Biochemist: The target is a DUF3574 domain-containing protein from Sphingomonas: MQPRWLVELFLPTTSNEGAPFAREMFDRVRHELLQAFGGVTLFSRSPAEGLWAEGRGDGTARDRMITAEVVVDDVDRDWWARYRRDLEARFSQEEILIRCYRIWTL

The starting nanobody is: EVQLVESGGGLVQPGGSLRLSCAASGFTFFLAQMHWVRQAPGKGLEWIGRIYGSGSKAYAPSLKSLVTISRDNSKNTLYLQMNSLRAEDTATYYCVRVIFVTDGSYTEHWGQGTTVTVSS

Structural biologist: All structures and binding effects here are computed by a model rather than measured.

Biochemist: What does Q33P do in the binder's CDR1?

Structural biologist: It comes out behind the start in the prediction. Binder Q33 hydrogen-bonds to target Q35, while proline has no side-chain amide and restricts the backbone. Either could matter, but the variant cannot be placed reliably on the target, so its contacts are unknown. The start remains the parent, the design on which the next variant is built.

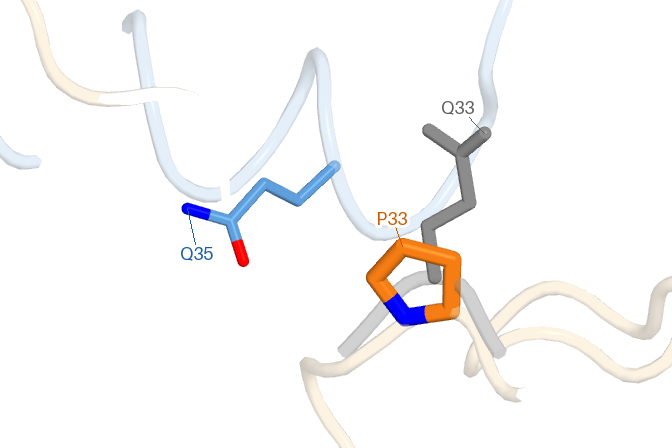
Q33P near target Q35, with the old side chain in gray, the new one in orange and the target in blue. Here and below, any dashes link polar atoms that lie close in one sampled model; only those that persist from model to model count as bonds in the text.

Biochemist: And G53V, in CDR2?

Structural biologist: The calculation disfavors it. The backbone of binder G53 hydrogen-bonds to target W79 and to the backbone of target A36. No dependable bound structure emerges with valine, but I infer that such a close approach leaves little room for a branched side chain.

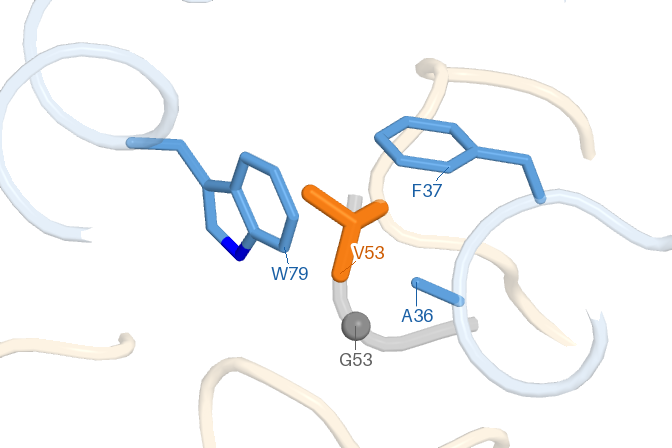
G53V beside target A36, F37 and W79.

Biochemist: How does F30L+S54Y+V98I fare?

Structural biologist: It underperforms in silico. In the parent, binder F30 rests against target W79, R82 and Y83, binder S54 hydrogen-bonds to target A36 and touches F37, and binder V98 in CDR3 grazes target Q35. The variant's placement is uncertain. Losing a ring at 30 or adding one at 54 could hurt, but the three substitutions cannot be separated.

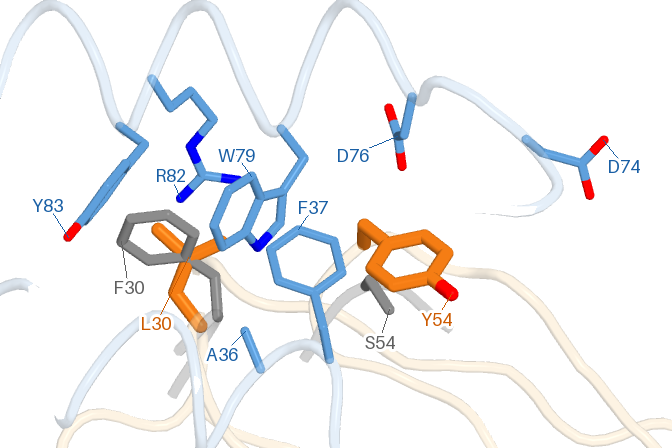
S54Y and F30L with target A36, F37, W79, R82 and Y83.

Biochemist: What about F30W+Q33E+I99D?

Structural biologist: The prediction puts it about level with the parent, which stays. Binder W30 keeps the same partners as phenylalanine. Binder E33 lies against target Q35 without the former hydrogen bond, while D99 in CDR3 gains one to target H31, which isoleucine only brushes. A loss and a gain may cancel, or each substitution may matter little.

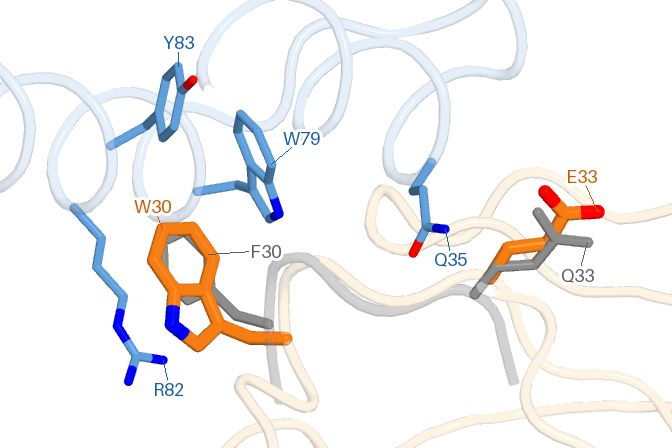
F30W and Q33E with target Q35, W79, R82 and Y83.

Biochemist: What happens with Q33N?

Structural biologist: It comes out far ahead in the prediction and becomes the parent. Asparagine keeps the amide on a side chain one carbon shorter, and the hydrogen bond to target Q35 gives way to a faint touch. Meanwhile, binder F100 in CDR3 gains contact with target L34. The shorter residue may let the loops settle differently, though the local contacts do not explain so large a gain.

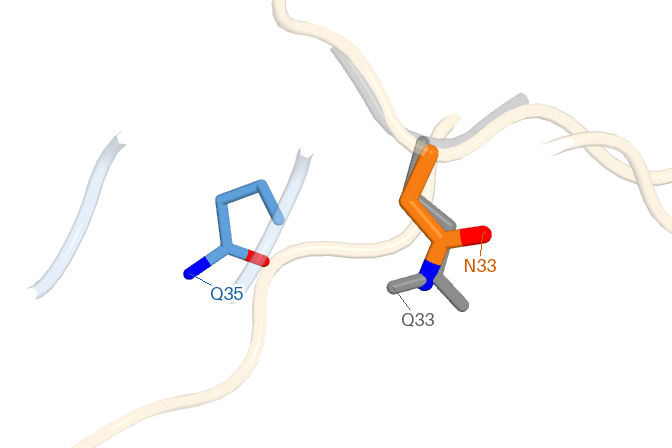
Q33N next to target Q35.

Biochemist: How does Y52W, in CDR2, compare?

Structural biologist: It is expected to be a weaker binder than the new parent. Binder Y52 covers target A36, F37 and G38, where a helix runs into a loop. Tryptophan keeps those partners and adds target Q35, but binder F100 loses target L34. The larger ring may shift the binder, buying one contact at the cost of another.

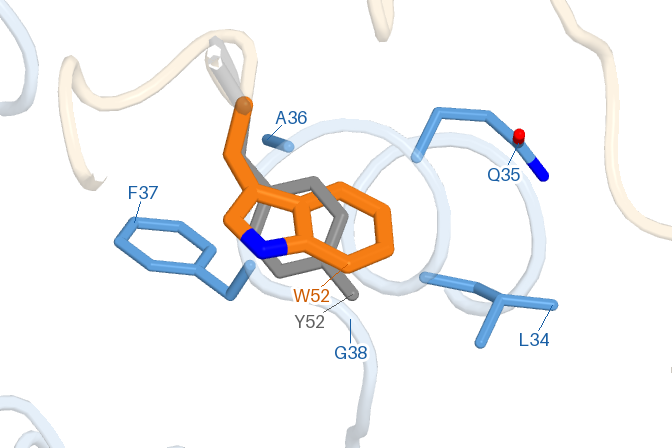
Y52W along target L34, Q35, A36, F37 and G38.

Biochemist: What is the result for G53Y?

Structural biologist: It falls far behind in the prediction, with no trustworthy bound arrangement. Glycine lets the binder backbone come within hydrogen-bonding distance of target A36 and W79. Since both valine and tyrosine do poorly, this position probably needs glycine's small size or its backbone freedom.

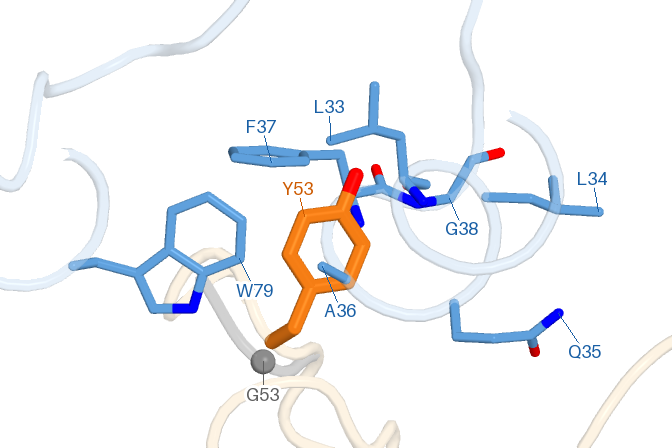
G53Y laid onto the earlier design's pose, with target Q35, A36, F37 and W79.

Biochemist: And the combination F30W+Y52G+F100D?

Structural biologist: The calculation strongly disfavors it and leaves its placement unresolved. Glycine removes the binder ring covering target A36, F37 and G38, and aspartate puts a charge where binder F100 meets the hydrophobic target L34. W30 appears in an earlier neutral variant, so I suspect the other two substitutions, although neither is isolated.

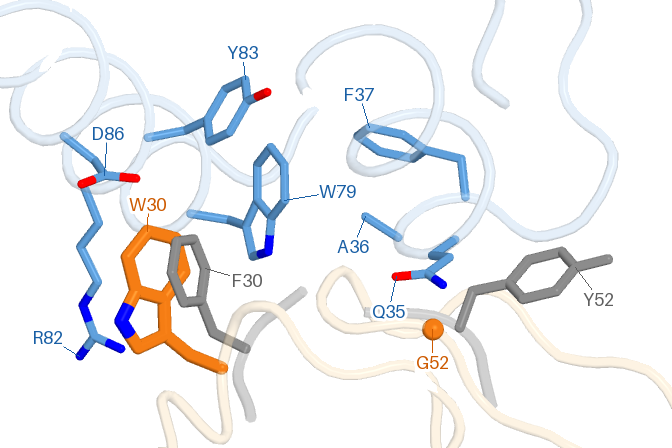
F30W and Y52G with target A36, F37, W79, R82 and Y83.

Biochemist: Where does A32L+N33Q+F100L land?

Structural biologist: Behind the parent in the prediction. Binder L32 makes fuller contact with target Q35 than alanine does, while binder Q33, like asparagine, only skims it. Binder L100 retains both the contact with target L34 and the backbone hydrogen bond to target Q35. Nothing obvious is lost, so the contacts leave this result unexplained.

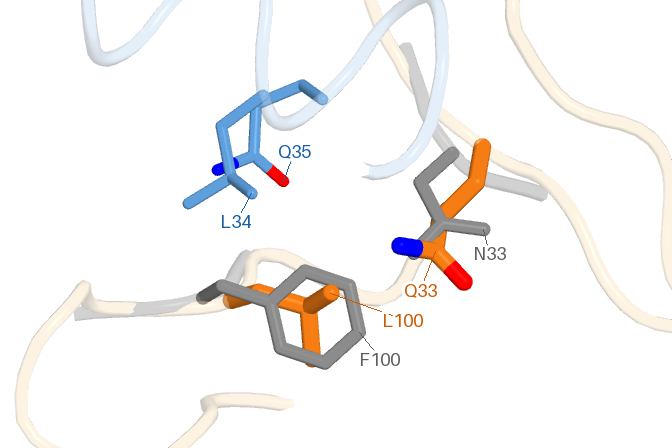
F100L and N33Q near target L34 and Q35.

Biochemist: What does L31I+Y52Q do?

Structural biologist: It underperforms by a wide margin in silico. Binder L31 nestles against target E32, W79 and Y83 and shares a backbone hydrogen bond with target A36. Isoleucine branches closer to the backbone and may fit less well, while glutamine at 52 gives up a flat aromatic surface. With no reliable complex, I cannot divide the blame.

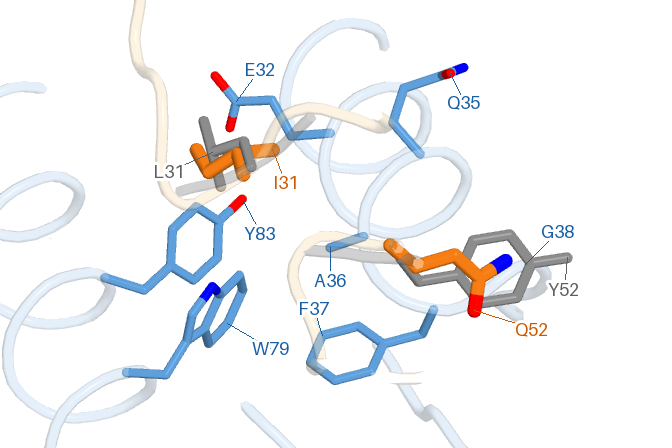
L31I and Y52Q among target E32, A36, F37, G38, W79 and Y83.

Biochemist: How about F30D on its own?

Structural biologist: That is expected to be a much weaker binder. The ring of binder F30 lies against a helical patch formed by target W79, R82 and Y83. Aspartate is short, charged and costly to bury, and the nearby arginine apparently does not compensate. That is an inference, since the model finds no convincing way to seat the variant.

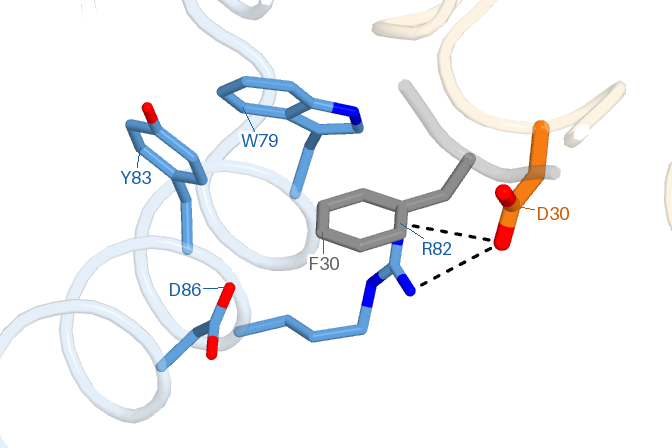
F30D facing target W79, R82, Y83 and D86.

Biochemist: And S54W?

Structural biologist: It is heavily disfavored by the calculation. Binder S54 touches target F37 and hydrogen-bonds to the backbone of target A36 through both its own backbone and its hydroxyl. Tryptophan's contacts cannot be assigned with confidence, but its bulk probably prevents CDR2 from sitting so close.

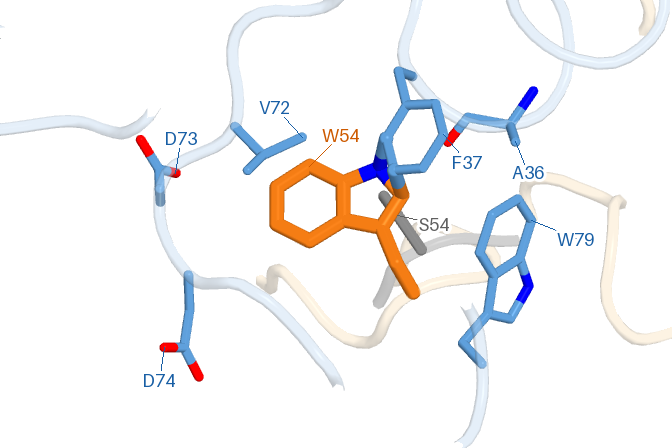
S54W with target A36, F37, D74 and W79.

Biochemist: What comes of F30Y?

Structural biologist: It outperforms the parent in silico and is carried forward alongside N33. Binder Y30 keeps the backbone hydrogen bond to target W79 and the contacts with W79, R82 and Y83. Tyrosine preserves the ring and adds a hydroxyl that may suit the patch's polar edge, although no new contact at this step accounts for the gain.

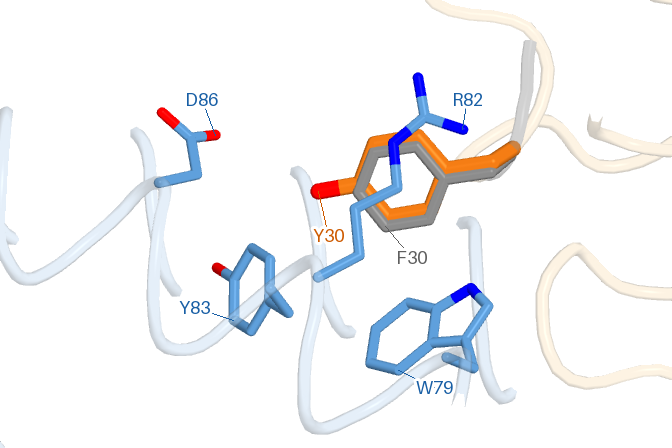
F30Y facing target W79, R82, Y83 and D86.

Biochemist: How does N33Q+S54A+F100S turn out?

Structural biologist: The calculation favors it, and all three substitutions enter the parent. Binder A54 gives up the hydroxyl's hydrogen bond but keeps the backbone bond to target A36, and now touches target W79 as well as F37. A methyl group plausibly suits those aromatic neighbors. Binder Q33 rests against target Q35, and binder G53 gains a backbone bond to that same residue. Binder S100 retains phenylalanine's contacts with target L34 and Q35, suggesting that a ring is dispensable there. The credit belongs to the set.

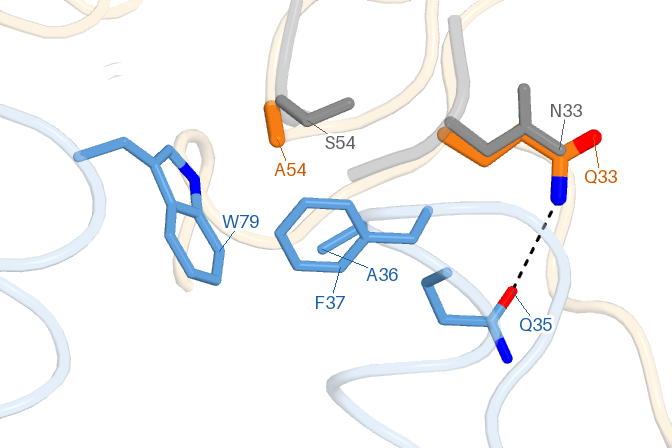
S54A and N33Q with target Q35, A36, F37 and W79.

Biochemist: What is the effect of Y52R?

Structural biologist: The variant drops far behind in the prediction. Arginine still lies along target A36, F37 and G38, but binder G53 loses its backbone bonds to target Q35 and A36, and binder Q33 loses its close fit against target Q35. Binder A54 does gain contact with target A36. I infer that tyrosine helps hold CDR2 in register in a way that a flexible, charged chain does not.

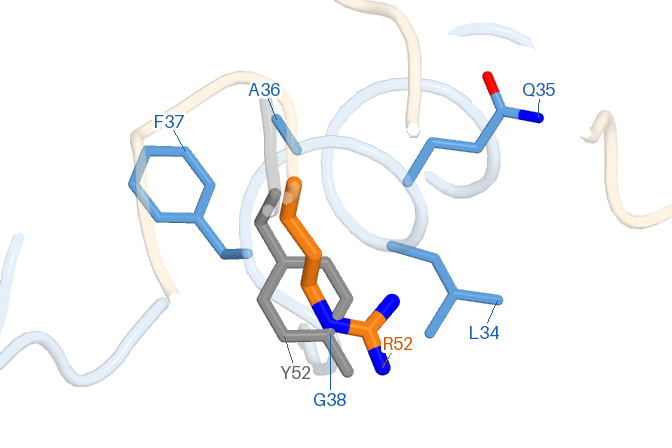
Y52R along target L34, Q35, A36, F37 and G38.

Biochemist: And I99E+V101Y, both in CDR3?

Structural biologist: This variant is expected to be a stronger binder and becomes the parent. Binder I99 only brushes target H31 and Q35, and binder V101 hardly reaches target L34. Now E99 hydrogen-bonds to target H31, and Y101 leans against that same histidine. A carboxylate and an aromatic ring are both good partners for an imidazole, though their separate contributions are unknown.

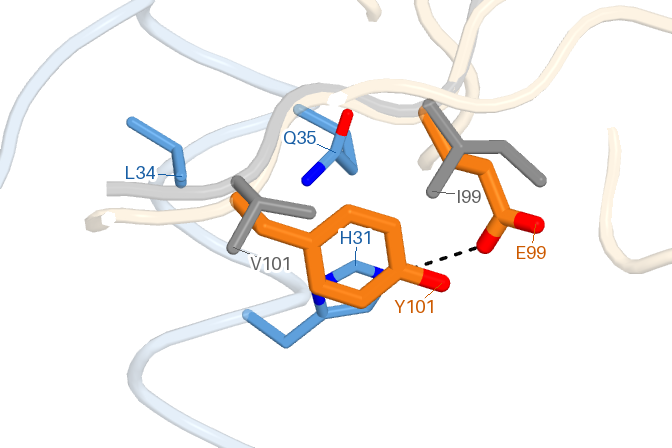
I99E and V101Y around target H31, L34 and Q35.

Biochemist: What about A54K+S100N?

Structural biologist: It underperforms severely in silico, so the parent stays. Binder K54 keeps alanine's contacts and adds salt bridges to target D74 and D76, while binder N100 keeps the backbone bond to target Q35. These contacts do not explain the drop. Confining a long, charged side chain may cost more than the salt bridges return, but the asparagine could also contribute.

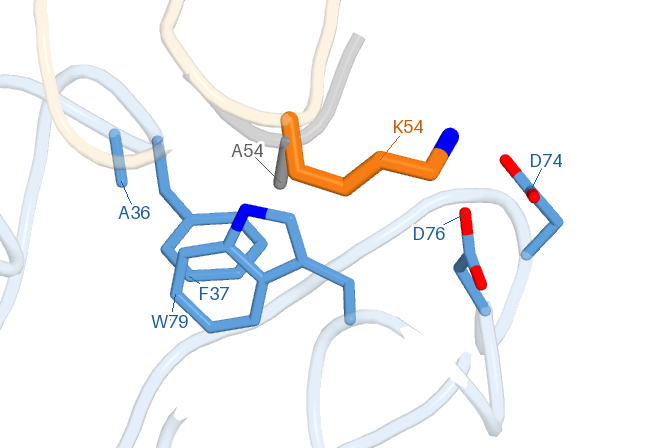
A54K with target A36, F37, D74, D76 and W79.

Biochemist: Which design ranks highest overall?

Structural biologist: The one carrying F30Y+S54A+I99E+F100S+V101Y, with position 33 back at glutamine. It comes out far ahead of the start in the prediction, and its interface is modelled with confidence. Its sequence is: EVQLVESGGGLVQPGGSLRLSCAASGFTFYLAQMHWVRQAPGKGLEWIGRIYGAGSKAYAPSLKSLVTISRDNSKNTLYLQMNSLRAEDTATYYCVRVESYTDGSYTEHWGQGTTVTVSS

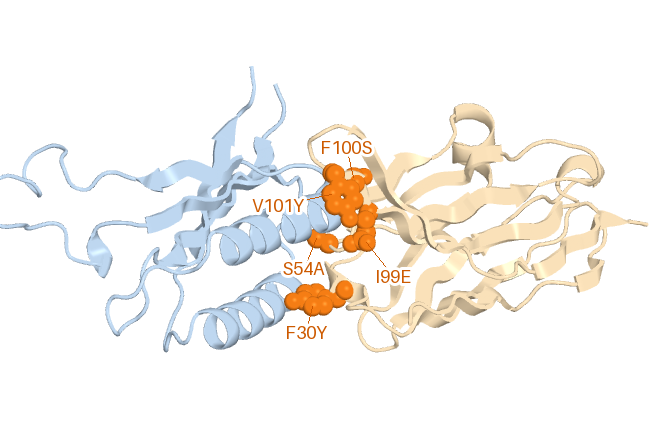
The final complex, with the target in pale blue, the binder in pale orange and side chains that differ from the start as orange spheres.

Biochemist: So what does this target want from a binder?

Structural biologist: In CDR1, the predictions favor an aromatic residue at 30 against target W79, R82 and Y83, preferably tyrosine, which also hydrogen-bonds to target D86 in the final complex. Binder L31 sits beside it against target E32, W79 and Y83. Position 33 suits an amide near target Q35: asparagine is far ahead in the starting background, yet the top design has glutamine.

In CDR2, they favor tyrosine at 52, glycine at 53 and a small residue such as alanine at 54, which together appear to let the binder backbone pair with target Q35 and A36. In CDR3, they favor E99 together with Y101 around target H31, while position 100 bonds to target Q35 through its backbone and can be as small as serine.

The predictions argue against aspartate at 30, proline at 33, tryptophan or arginine at 52, and bulk at 53 or 54. Extra contacts, even salt bridges, do not guarantee better predicted binding, and the close fit of the CDR2 backbone seems especially worth preserving.